Researcher: The target is an ATP-binding protein from Pseudomonadota, possibly just one domain of it: MIKNSLLAFLLIPGVALADAHGGAAVGTFDIDGQRVLVNAAQMTLYTFDKDDGATSSCYDGCAGSWPPVLAEAGAALPEGFALTERRDGTRQVTYNGQPLYLWAGDSAPGEMTGDGVGGVWHVAKP

The starting antibody Fv, numbered sequentially along each chain, is: VH: EVQLEQSGAELMKPGASVKISCKATGYTSTSREIEWIKQRPGHSLEWIGEIISTSGKTYYNEKVKGKVTFTADASSNTAYMQLSSLTSEDSAVYYCARWYDEDQYWGQGTTLTVSS VL: DIELTQSPATLSVTPGDSVSLSCRASQSIYRLVHWYQQKSHESPRLLIKYSSDLESGIPSRFSGSGSGTDFTLSINSVETEDFGVYFCQQDYSYPYTFGGGTKLDIK

Modelled complex:
Amino acid sequence: MIKNSLLAFLLIPGVALADAHGGAAVGTFDIDGQRVLVNAAQMTLYTFDKDDGATSSCYDGCAGSWPPVLAEAGAALPEGFALTERRDGTRQVTYNGQPLYLWAGDSAPGEMTGDGVGGVWHVAKP
Amino acid sequence: EVQLEQSGAELMKPGASVKISCKATGYTSTSREIEWIKQRPGHSLEWIGEIISTSGKTYYNEKVKGKVTFTADASSNTAYMQLSSLTSEDSAVYYCARWYDEDQYWGQGTTLTVSS
Amino acid sequence: DIELTQSPATLSVTPGDSVSLSCRASQSIYRLVHWYQQKSHESPRLLIKYSSDLESGIPSRFSGSGSGTDFTLSINSVETEDFGVYFCQQDYSYPYTFGGGTKLDIK
Repeated sequence: MIKNSLLAFLLIPGVALADAHGGAAVGTFDIDGQRVLVNAAQMTLYTFDKDDGATSSCYDGCAGSWPPVLAEAGAALPEGFALTERRDGTRQVTYNGQPLYLWAGDSAPGEMTGDGVGGVWHVAKP
Repeated sequence: EVQLEQSGAELMKPGASVKISCKATGYTSTSREIEWIKQRPGHSLEWIGEIISTSGKTYYNEKVKGKVTFTADASSNTAYMQLSSLTSEDSAVYYCARWYDEDQYWGQGTTLTVSS
Repeated sequence: DIELTQSPATLSVTPGDSVSLSCRASQSIYRLVHWYQQKSHESPRLLIKYSSDLESGIPSRFSGSGSGTDFTLSINSVETEDFGVYFCQQDYSYPYTFGGGTKLDIK
């Protein structure tokens, strides 16, 4: 039972299965005149050049610094987004076949401090 | 077990070119990147660059731009580094290193000696 | 380029001693630092990745810590096979760079 108006902001088309209760929601947002991919908290998402198509190569300490964007099986995702399975059976969100990550060095929405890190991490763009 | 086997030692004259190979054996999955590292006697390790074997995309240390070219042959699981216009400053041991999952593997090194 | 400054340059110890090796970065590299060991006439091998993650097959007497600019490799109760040179390496920014190394010698 929904108690108040705060939950109403979670009824965005394409994320209805996970929008209110802890599933990942993804979309686009404008930061500094650029359209970028973000999660539900409007944190910037990134791609990794060392991934093999939709197969993530980022585990352990890599995933500690670059947490994968996860979603439940059957999650409704916007156009261009899909799921790939990680080795532990969790499901990572992809965009145009590329796995998506957060950057632990970003502390607030609108930050893009992971862009260009290691030369192989890039802000994900639509 | 994953193993990286590099081509043997080379003795070269200044101005020549050389191609060093790095072959991976012991697993069937594709390595995603191969890194190349230089070490002159008594010096630290110097990162030369890397190639992402699935895409062929290359990244070079600016100091070696124009001297070094990376290639890879996925069918033989072998990466190559070519050095051109050799000088005595190129005399070093050259290592390849590859990542598989979160583990890293190193070749045995290839000693290059450039002398007139 | 990001400079990694290792200290001390040489450390002489007796087997059984515990030691700490320092690596200082010229700017924040978060936790994107890795530690390598190179024994005489051998290839380097990875010990610690991402500041504190122990590589497969590395003895638990090795540990790493730090974030930002200051990093430490610790060896608890040095064994005779631990003598050699230790390098830190960053992959936060191209070109990736190594420190100058710390030589761990038997006293």

Modeller: All structures and binding effects here are predictions from assessing modelled interfaces, not measurements.

Researcher: VL Tyr96 in CDR-L3 rests against target Gly118 and hydrogen-bonds to its backbone. What does Y96F do?

Modeller: It is predicted to be severely damaging, so the parent sequence stays. No reliable binding pose emerges. Phenylalanine keeps the ring and lacks only the hydroxyl, which suggests that the hydrogen bond helps anchor this target loop.

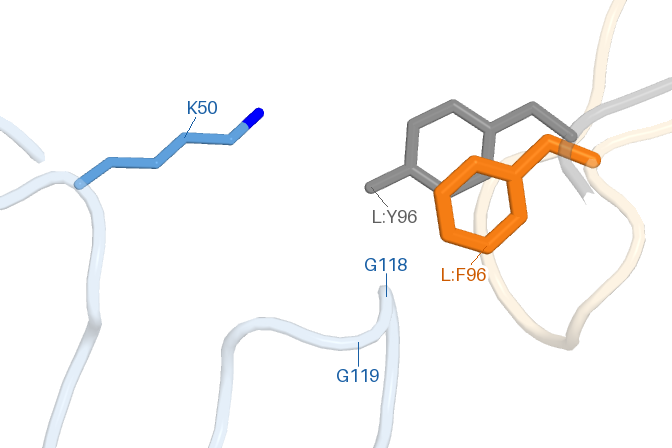
VL Y96F near target Lys50, Gly118 and Gly119, with the old side chain in gray, the new one in orange and target residues in blue. In every panel, a dashed line is a polar contact in that particular model; the discussion ignores those that don't recur across predictions.

Researcher: In the same CDR, VL Tyr92 lies against target Val117 and makes a backbone-to-backbone hydrogen bond with Gly118. What about Y92Q?

Modeller: Heavy damage is predicted, and the edit is dropped. The complex cannot be placed with confidence. Glutamine has the same backbone groups, so the likelier loss is the ring, which covers the valine and may hold the backbones in register.

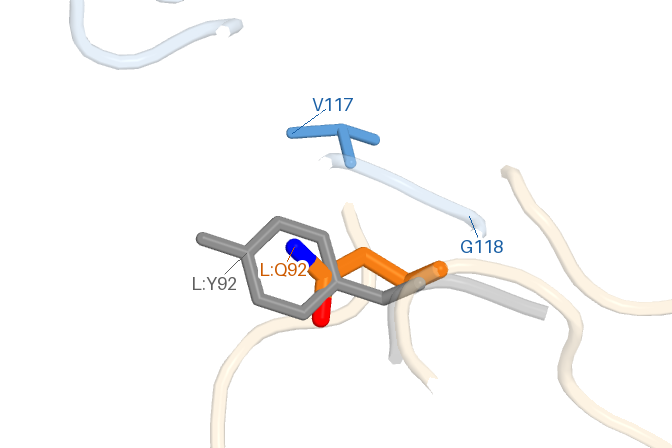
VL Y92Q beside target Val117 and Gly118.

Researcher: VH Ile52 in CDR-H2 sits against target Asp49 and Lys50. How does I52L fare?

Modeller: That edit is predicted to be advantageous, and it enters the parent sequence. Leucine touches the same residues, while VL Tyr94 loses its contact with target Gly118. The contacts don't explain the gain, though branching farther from the backbone may give a better fit.

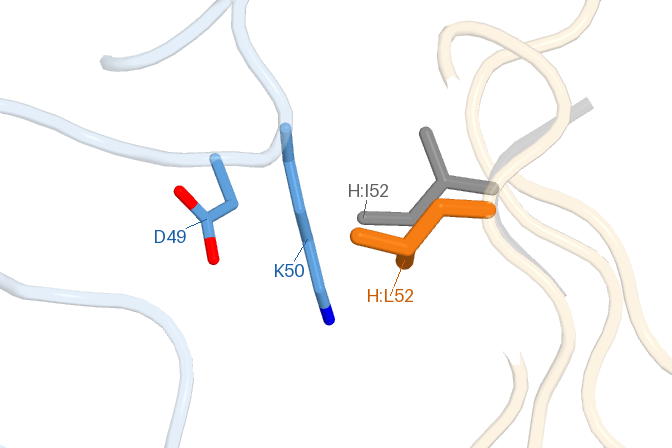
VH I52L beside target Asp49 and Lys50.

Researcher: Back at VL Tyr96, with its packing and hydrogen bond to target Gly118, what happens with Y96L?

Modeller: The prediction is that it is damaging, so tyrosine stays. Leucine makes no consistent contact with the target. VL Leu32 picks up target Trp103 and VL Tyr94 regains Gly118, but these apparently cannot replace the missing anchor.

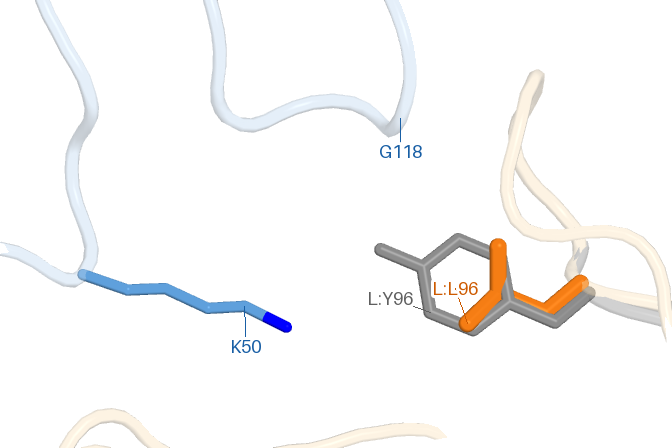
VL Y96L near target Lys50 and Gly118.

Researcher: In the parent sequence, VH Arg32 of CDR-H1 leans on target Ser57. What is the effect of R32I?

Modeller: It is predicted to be strongly damaging and is not kept. Isoleucine has no stable target contact. VL Tyr94 gains target Gly118, but VH Leu52 loses target Asp49 and VH Thr54 loses target Asp52. The long arginine may steady the way VH sits on the target, beyond what its own contact suggests.

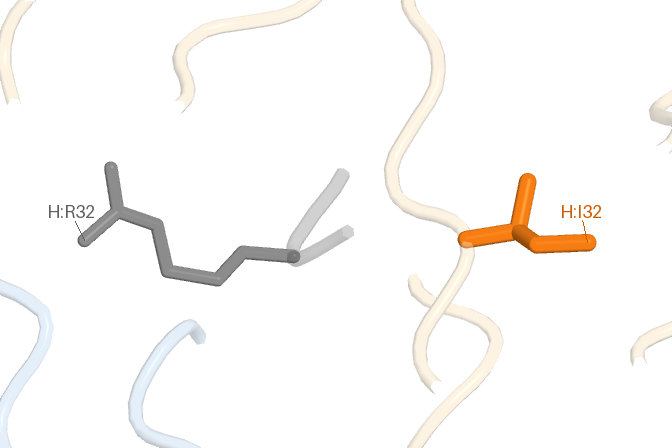
VH R32I, with the old binder overlaid on the new pose and no target residue near enough to draw.

Researcher: VH Glu50 in CDR-H2 forms a salt bridge with target Lys50. What does E50K give?

Modeller: A very damaging result is predicted, with no dependable pose, and the parent sequence is unchanged. The edit puts a positive charge next to the target's lysine, probably turning attraction into repulsion.

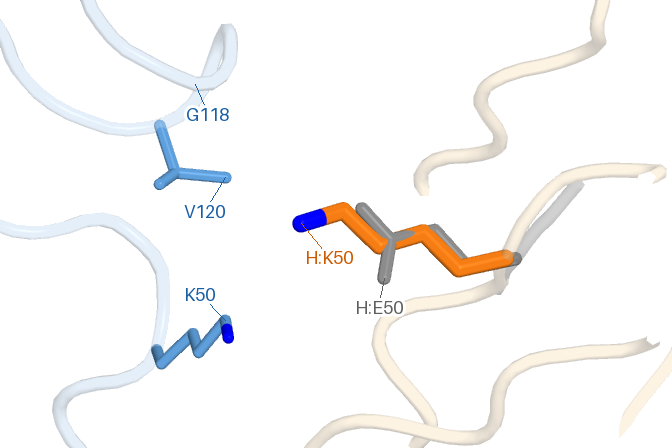
VH E50K near target Lys50, Gly118 and Val120.

Researcher: VL Tyr94 in CDR-L3 lies over target Gly119. How about Y94G?

Modeller: This is predicted to be highly damaging, so it is set aside. The model finds no convincing arrangement for the complex. Glycine removes the side chain covering the target loop and may also make CDR-L3 too flexible.

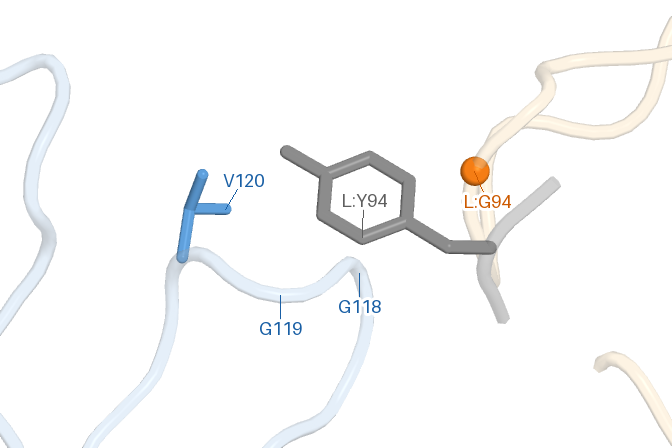
VL Y94G near target Gly118, Gly119 and Val120.

Researcher: In CDR-L1, VL Tyr30 contacts target Trp103 and Gly105. What comes of Y30I?

Modeller: The predictions make it severely damaging, and tyrosine is retained. The binding pose becomes uncertain. A flat ring can lie across a tryptophan and the exposed backbone of a glycine, and the shorter, branched isoleucine probably cannot span that surface.

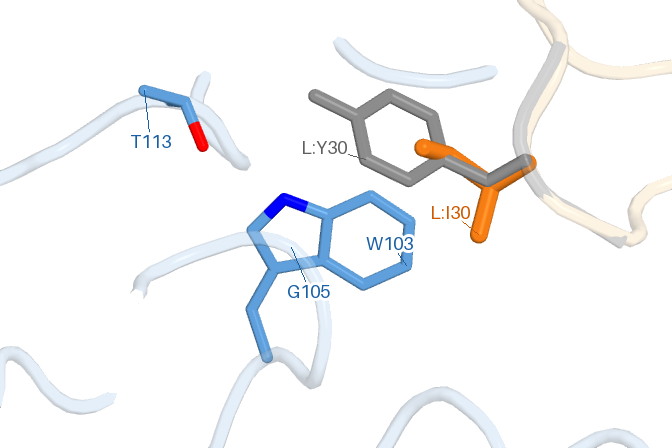
VL Y30I near target Trp103, Gly105 and Thr113.

Researcher: Nearby, VL Leu32 only grazes target Ser65, Trp103 and Val117. What does L32N do?

Modeller: It is predicted to be very damaging, and leucine stays. Asparagine brushes the same residues, so the contacts alone don't account for it. Plausibly, a polar amide next to tryptophan and valine gives up water without finding good hydrogen-bond partners.

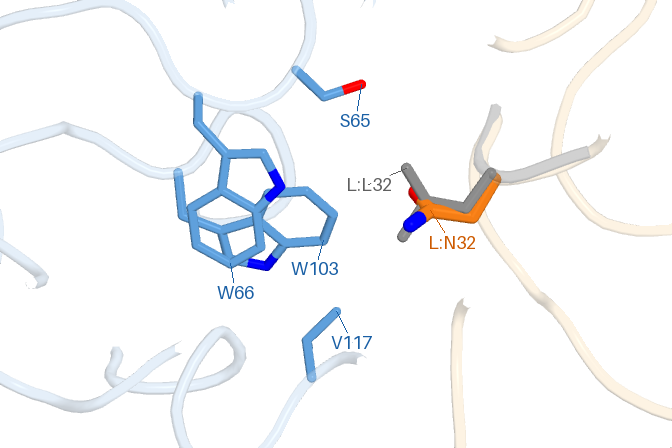
VL L32N near target Ser65, Trp66, Trp103 and Val117.

Researcher: VH Leu52 rests on target Asp49 and Lys50. How does L52Y compare?

Modeller: A strongly damaging effect is predicted, so the parent sequence keeps leucine. No trustworthy pose is found. Since isoleucine and leucine both fit here, the larger, rigid ring probably crowds the target loop.

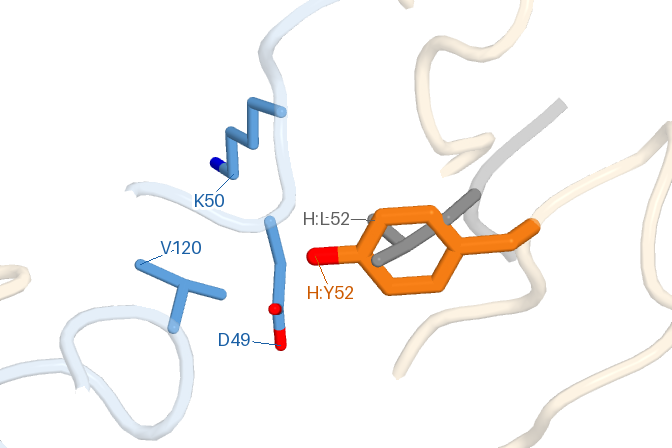
VH L52Y near target Asp49, Lys50 and Val120.

Researcher: VL Asp91 in CDR-L3 makes only glancing contact with target Gly118. What about D91I?

Modeller: It is predicted to be highly advantageous and joins VH I52L in the parent sequence. Isoleucine also hardly reaches Gly118. Elsewhere, VL Leu32 settles against target Trp103, and VL Lys49 loses a salt bridge with target Asp60. The benefit is probably indirect: replacing a charge that may be partly buried with a hydrophobic side chain could help organize the surrounding VL loops.

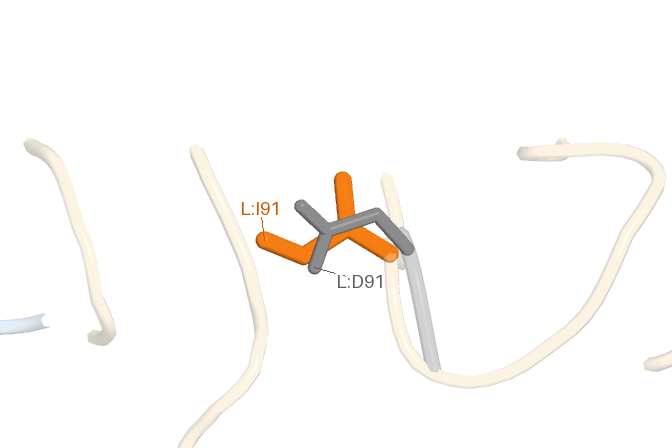
VL D91I, with no target residue close enough to be shown.

Researcher: VH Glu33 in CDR-H1 both packs against target Lys50 and forms a salt bridge with it. What happens with E33Y?

Modeller: That is predicted to be heavily damaging and is not carried forward. Tyrosine still lies against the lysine, but the salt bridge is gone. Packing alone seems a poor substitute for pairing the charge.

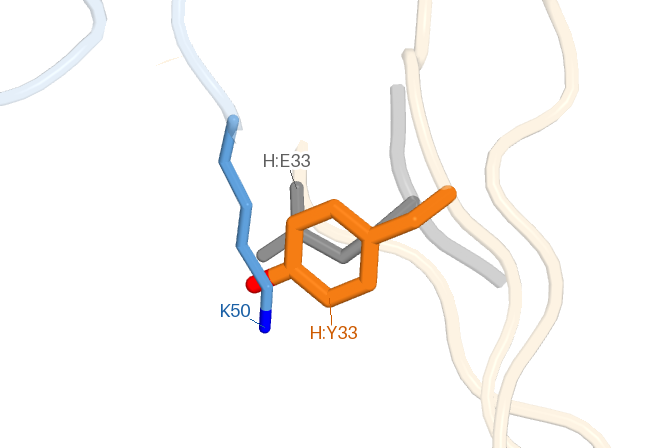
VH E33Y beside target Lys50.

Researcher: And E33D, at that same VH glutamate paired with target Lys50?

Modeller: It is predicted to be tolerated, with essentially no change, so the parent sequence keeps glutamate. Aspartate preserves both the packing and the salt bridge. Taken with the tyrosine result, this suggests that charge matters more here than exact length.

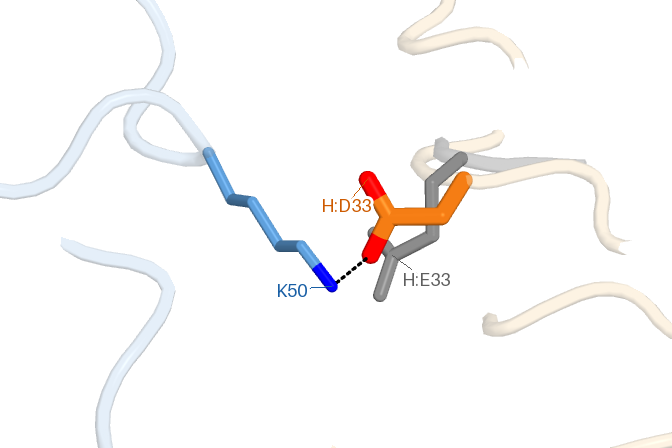
VH E33D beside target Lys50.

Researcher: What does Y96W do in place of VL Tyr96, which touches target Gly118 and bonds to its backbone?

Modeller: Severe damage is predicted, and the edit is left out. The design has no well-defined pose. Tryptophan can donate a hydrogen bond, but from a different position on a bulkier ring. With phenylalanine and leucine also falling short, the site appears to need a hydroxyl just where tyrosine puts it.

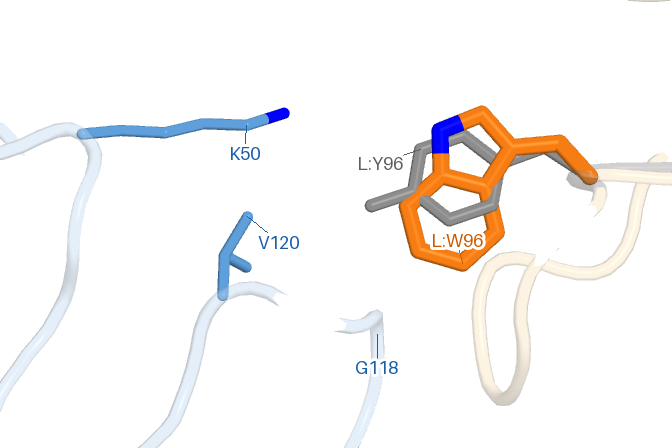
VL Y96W near target Lys50, Gly118 and Val120.

Researcher: VL Lys49, a framework residue, now scarcely reaches target Asp60. How does K49R fare?

Modeller: The prediction is that it is tolerated, about level with the parent sequence, which keeps lysine. Arginine does form a salt bridge with Asp60, yet brings no clear gain. This pairing may be exposed enough that water offsets most of its value.

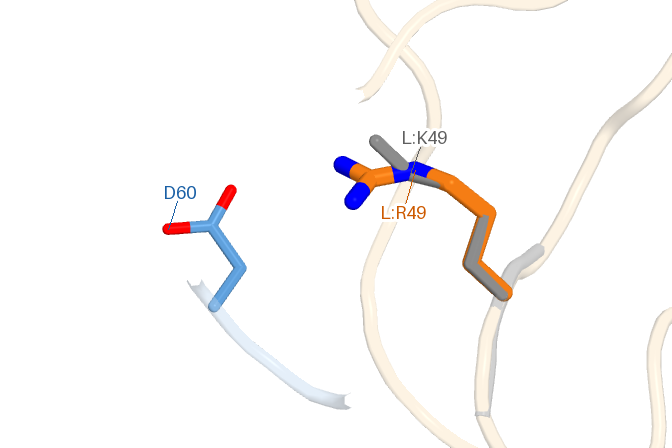
VL K49R beside target Asp60.

Researcher: Returning to VL Tyr94, which covers target Gly119, what is the effect of Y94L?

Modeller: It is predicted to be advantageous and becomes part of the parent sequence. Leucine keeps the contact with Gly119, so no new interaction explains the gain. Alongside the glycine result, it suggests that this position needs hydrophobic bulk, and that a smaller aliphatic group fits more comfortably than the ring.

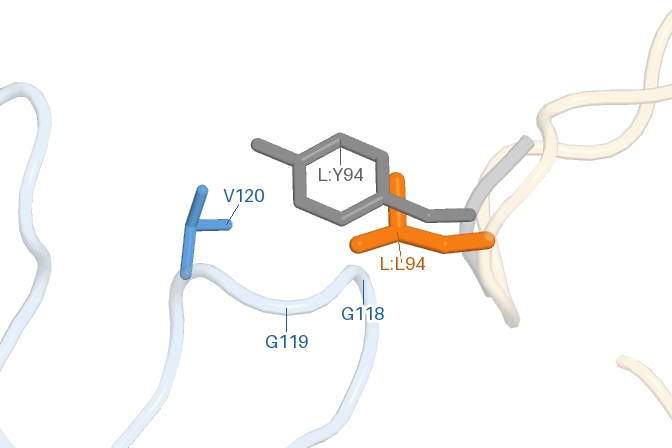
VL Y94L near target Gly118, Gly119 and Val120.

Researcher: VH Glu50 has its salt bridge to target Lys50. What does E50D do?

Modeller: This edit is predicted to be tolerated, making little difference, and glutamate stays. The shorter aspartate only skims the lysine and loses the salt bridge. Given the result with lysine at this position, a negative charge nearby may be enough, especially while VH Glu33 is there to pair with the target residue.

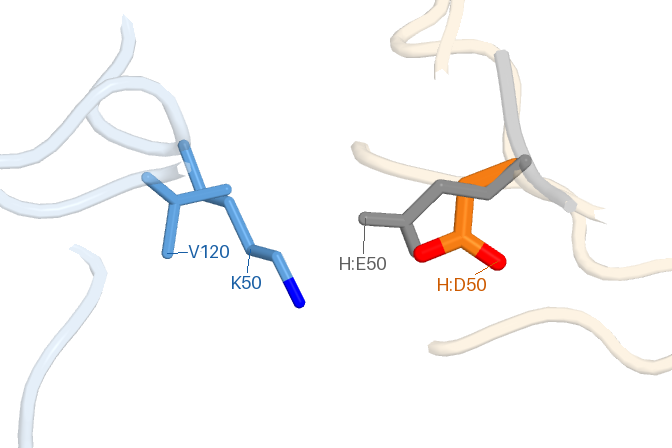
VH E50D near target Lys50 and Val120.

Researcher: Which design is best overall?

Modeller: The one carrying VH I52L and VL D91I/Y94L. It has a confidently modelled interface and is predicted to bind far better than the starting antibody. Its sequence is: VH: EVQLEQSGAELMKPGASVKISCKATGYTSTSREIEWIKQRPGHSLEWIGEILSTSGKTYYNEKVKGKVTFTADASSNTAYMQLSSLTSEDSAVYYCARWYDEDQYWGQGTTLTVSS VL: DIELTQSPATLSVTPGDSVSLSCRASQSIYRLVHWYQQKSHESPRLLIKYSSDLESGIPSRFSGSGSGTDFTLSINSVETEDFGVYFCQQIYSLPYTFGGGTKLDIK

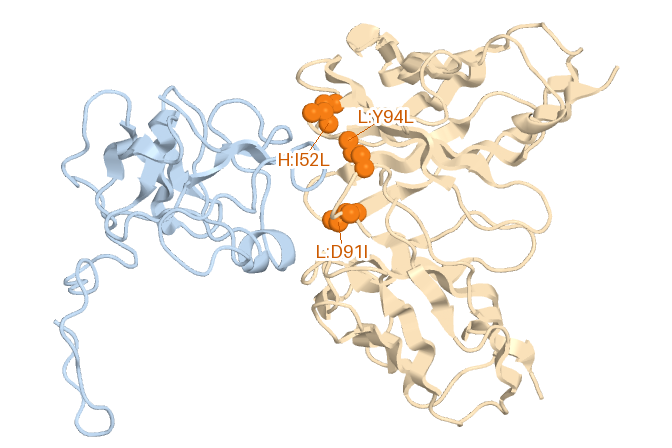
The whole final complex, with the target in pale blue, the binder in pale orange and the side chains of VH I52L and VL D91I/Y94L as orange spheres.

Researcher: What does this target want from a binder?

Modeller: Around target Lys50, the predictions favor negative charge at VH 33 and VH 50, where either glutamate or aspartate serves, and a medium aliphatic side chain at VH 52, preferably leucine. They also favor keeping VH Arg32 against target Ser57.

Along the target loop from Val117 to Gly119, they favor tyrosine at VL 96 for its hydrogen bond to the backbone, tyrosine at VL 92 for its packing, and leucine at VL 94. Isoleucine is preferred to aspartate at VL 91, although it has little direct contact. Target Trp103 is best served by the ring of VL Tyr30 and the hydrophobic VL Leu32.

Other modelled contacts were never edited, so their importance is unknown. They include VH Lys57 and Tyr59 with target Asp49, VH Glu102 with target Arg87, and VL Tyr50 and Asp53 with the target helix at Gly61.

The predictions argue against a positive charge at VH 50, tyrosine at VH 33 or VH 52, isoleucine at VH 32, a polar amide at VL 32 and glycine at VL 94, and against replacing the tyrosines at VL 30, 92 and 96. They favor refining hydrophobic fit around these anchors over adding a salt bridge to target Asp60.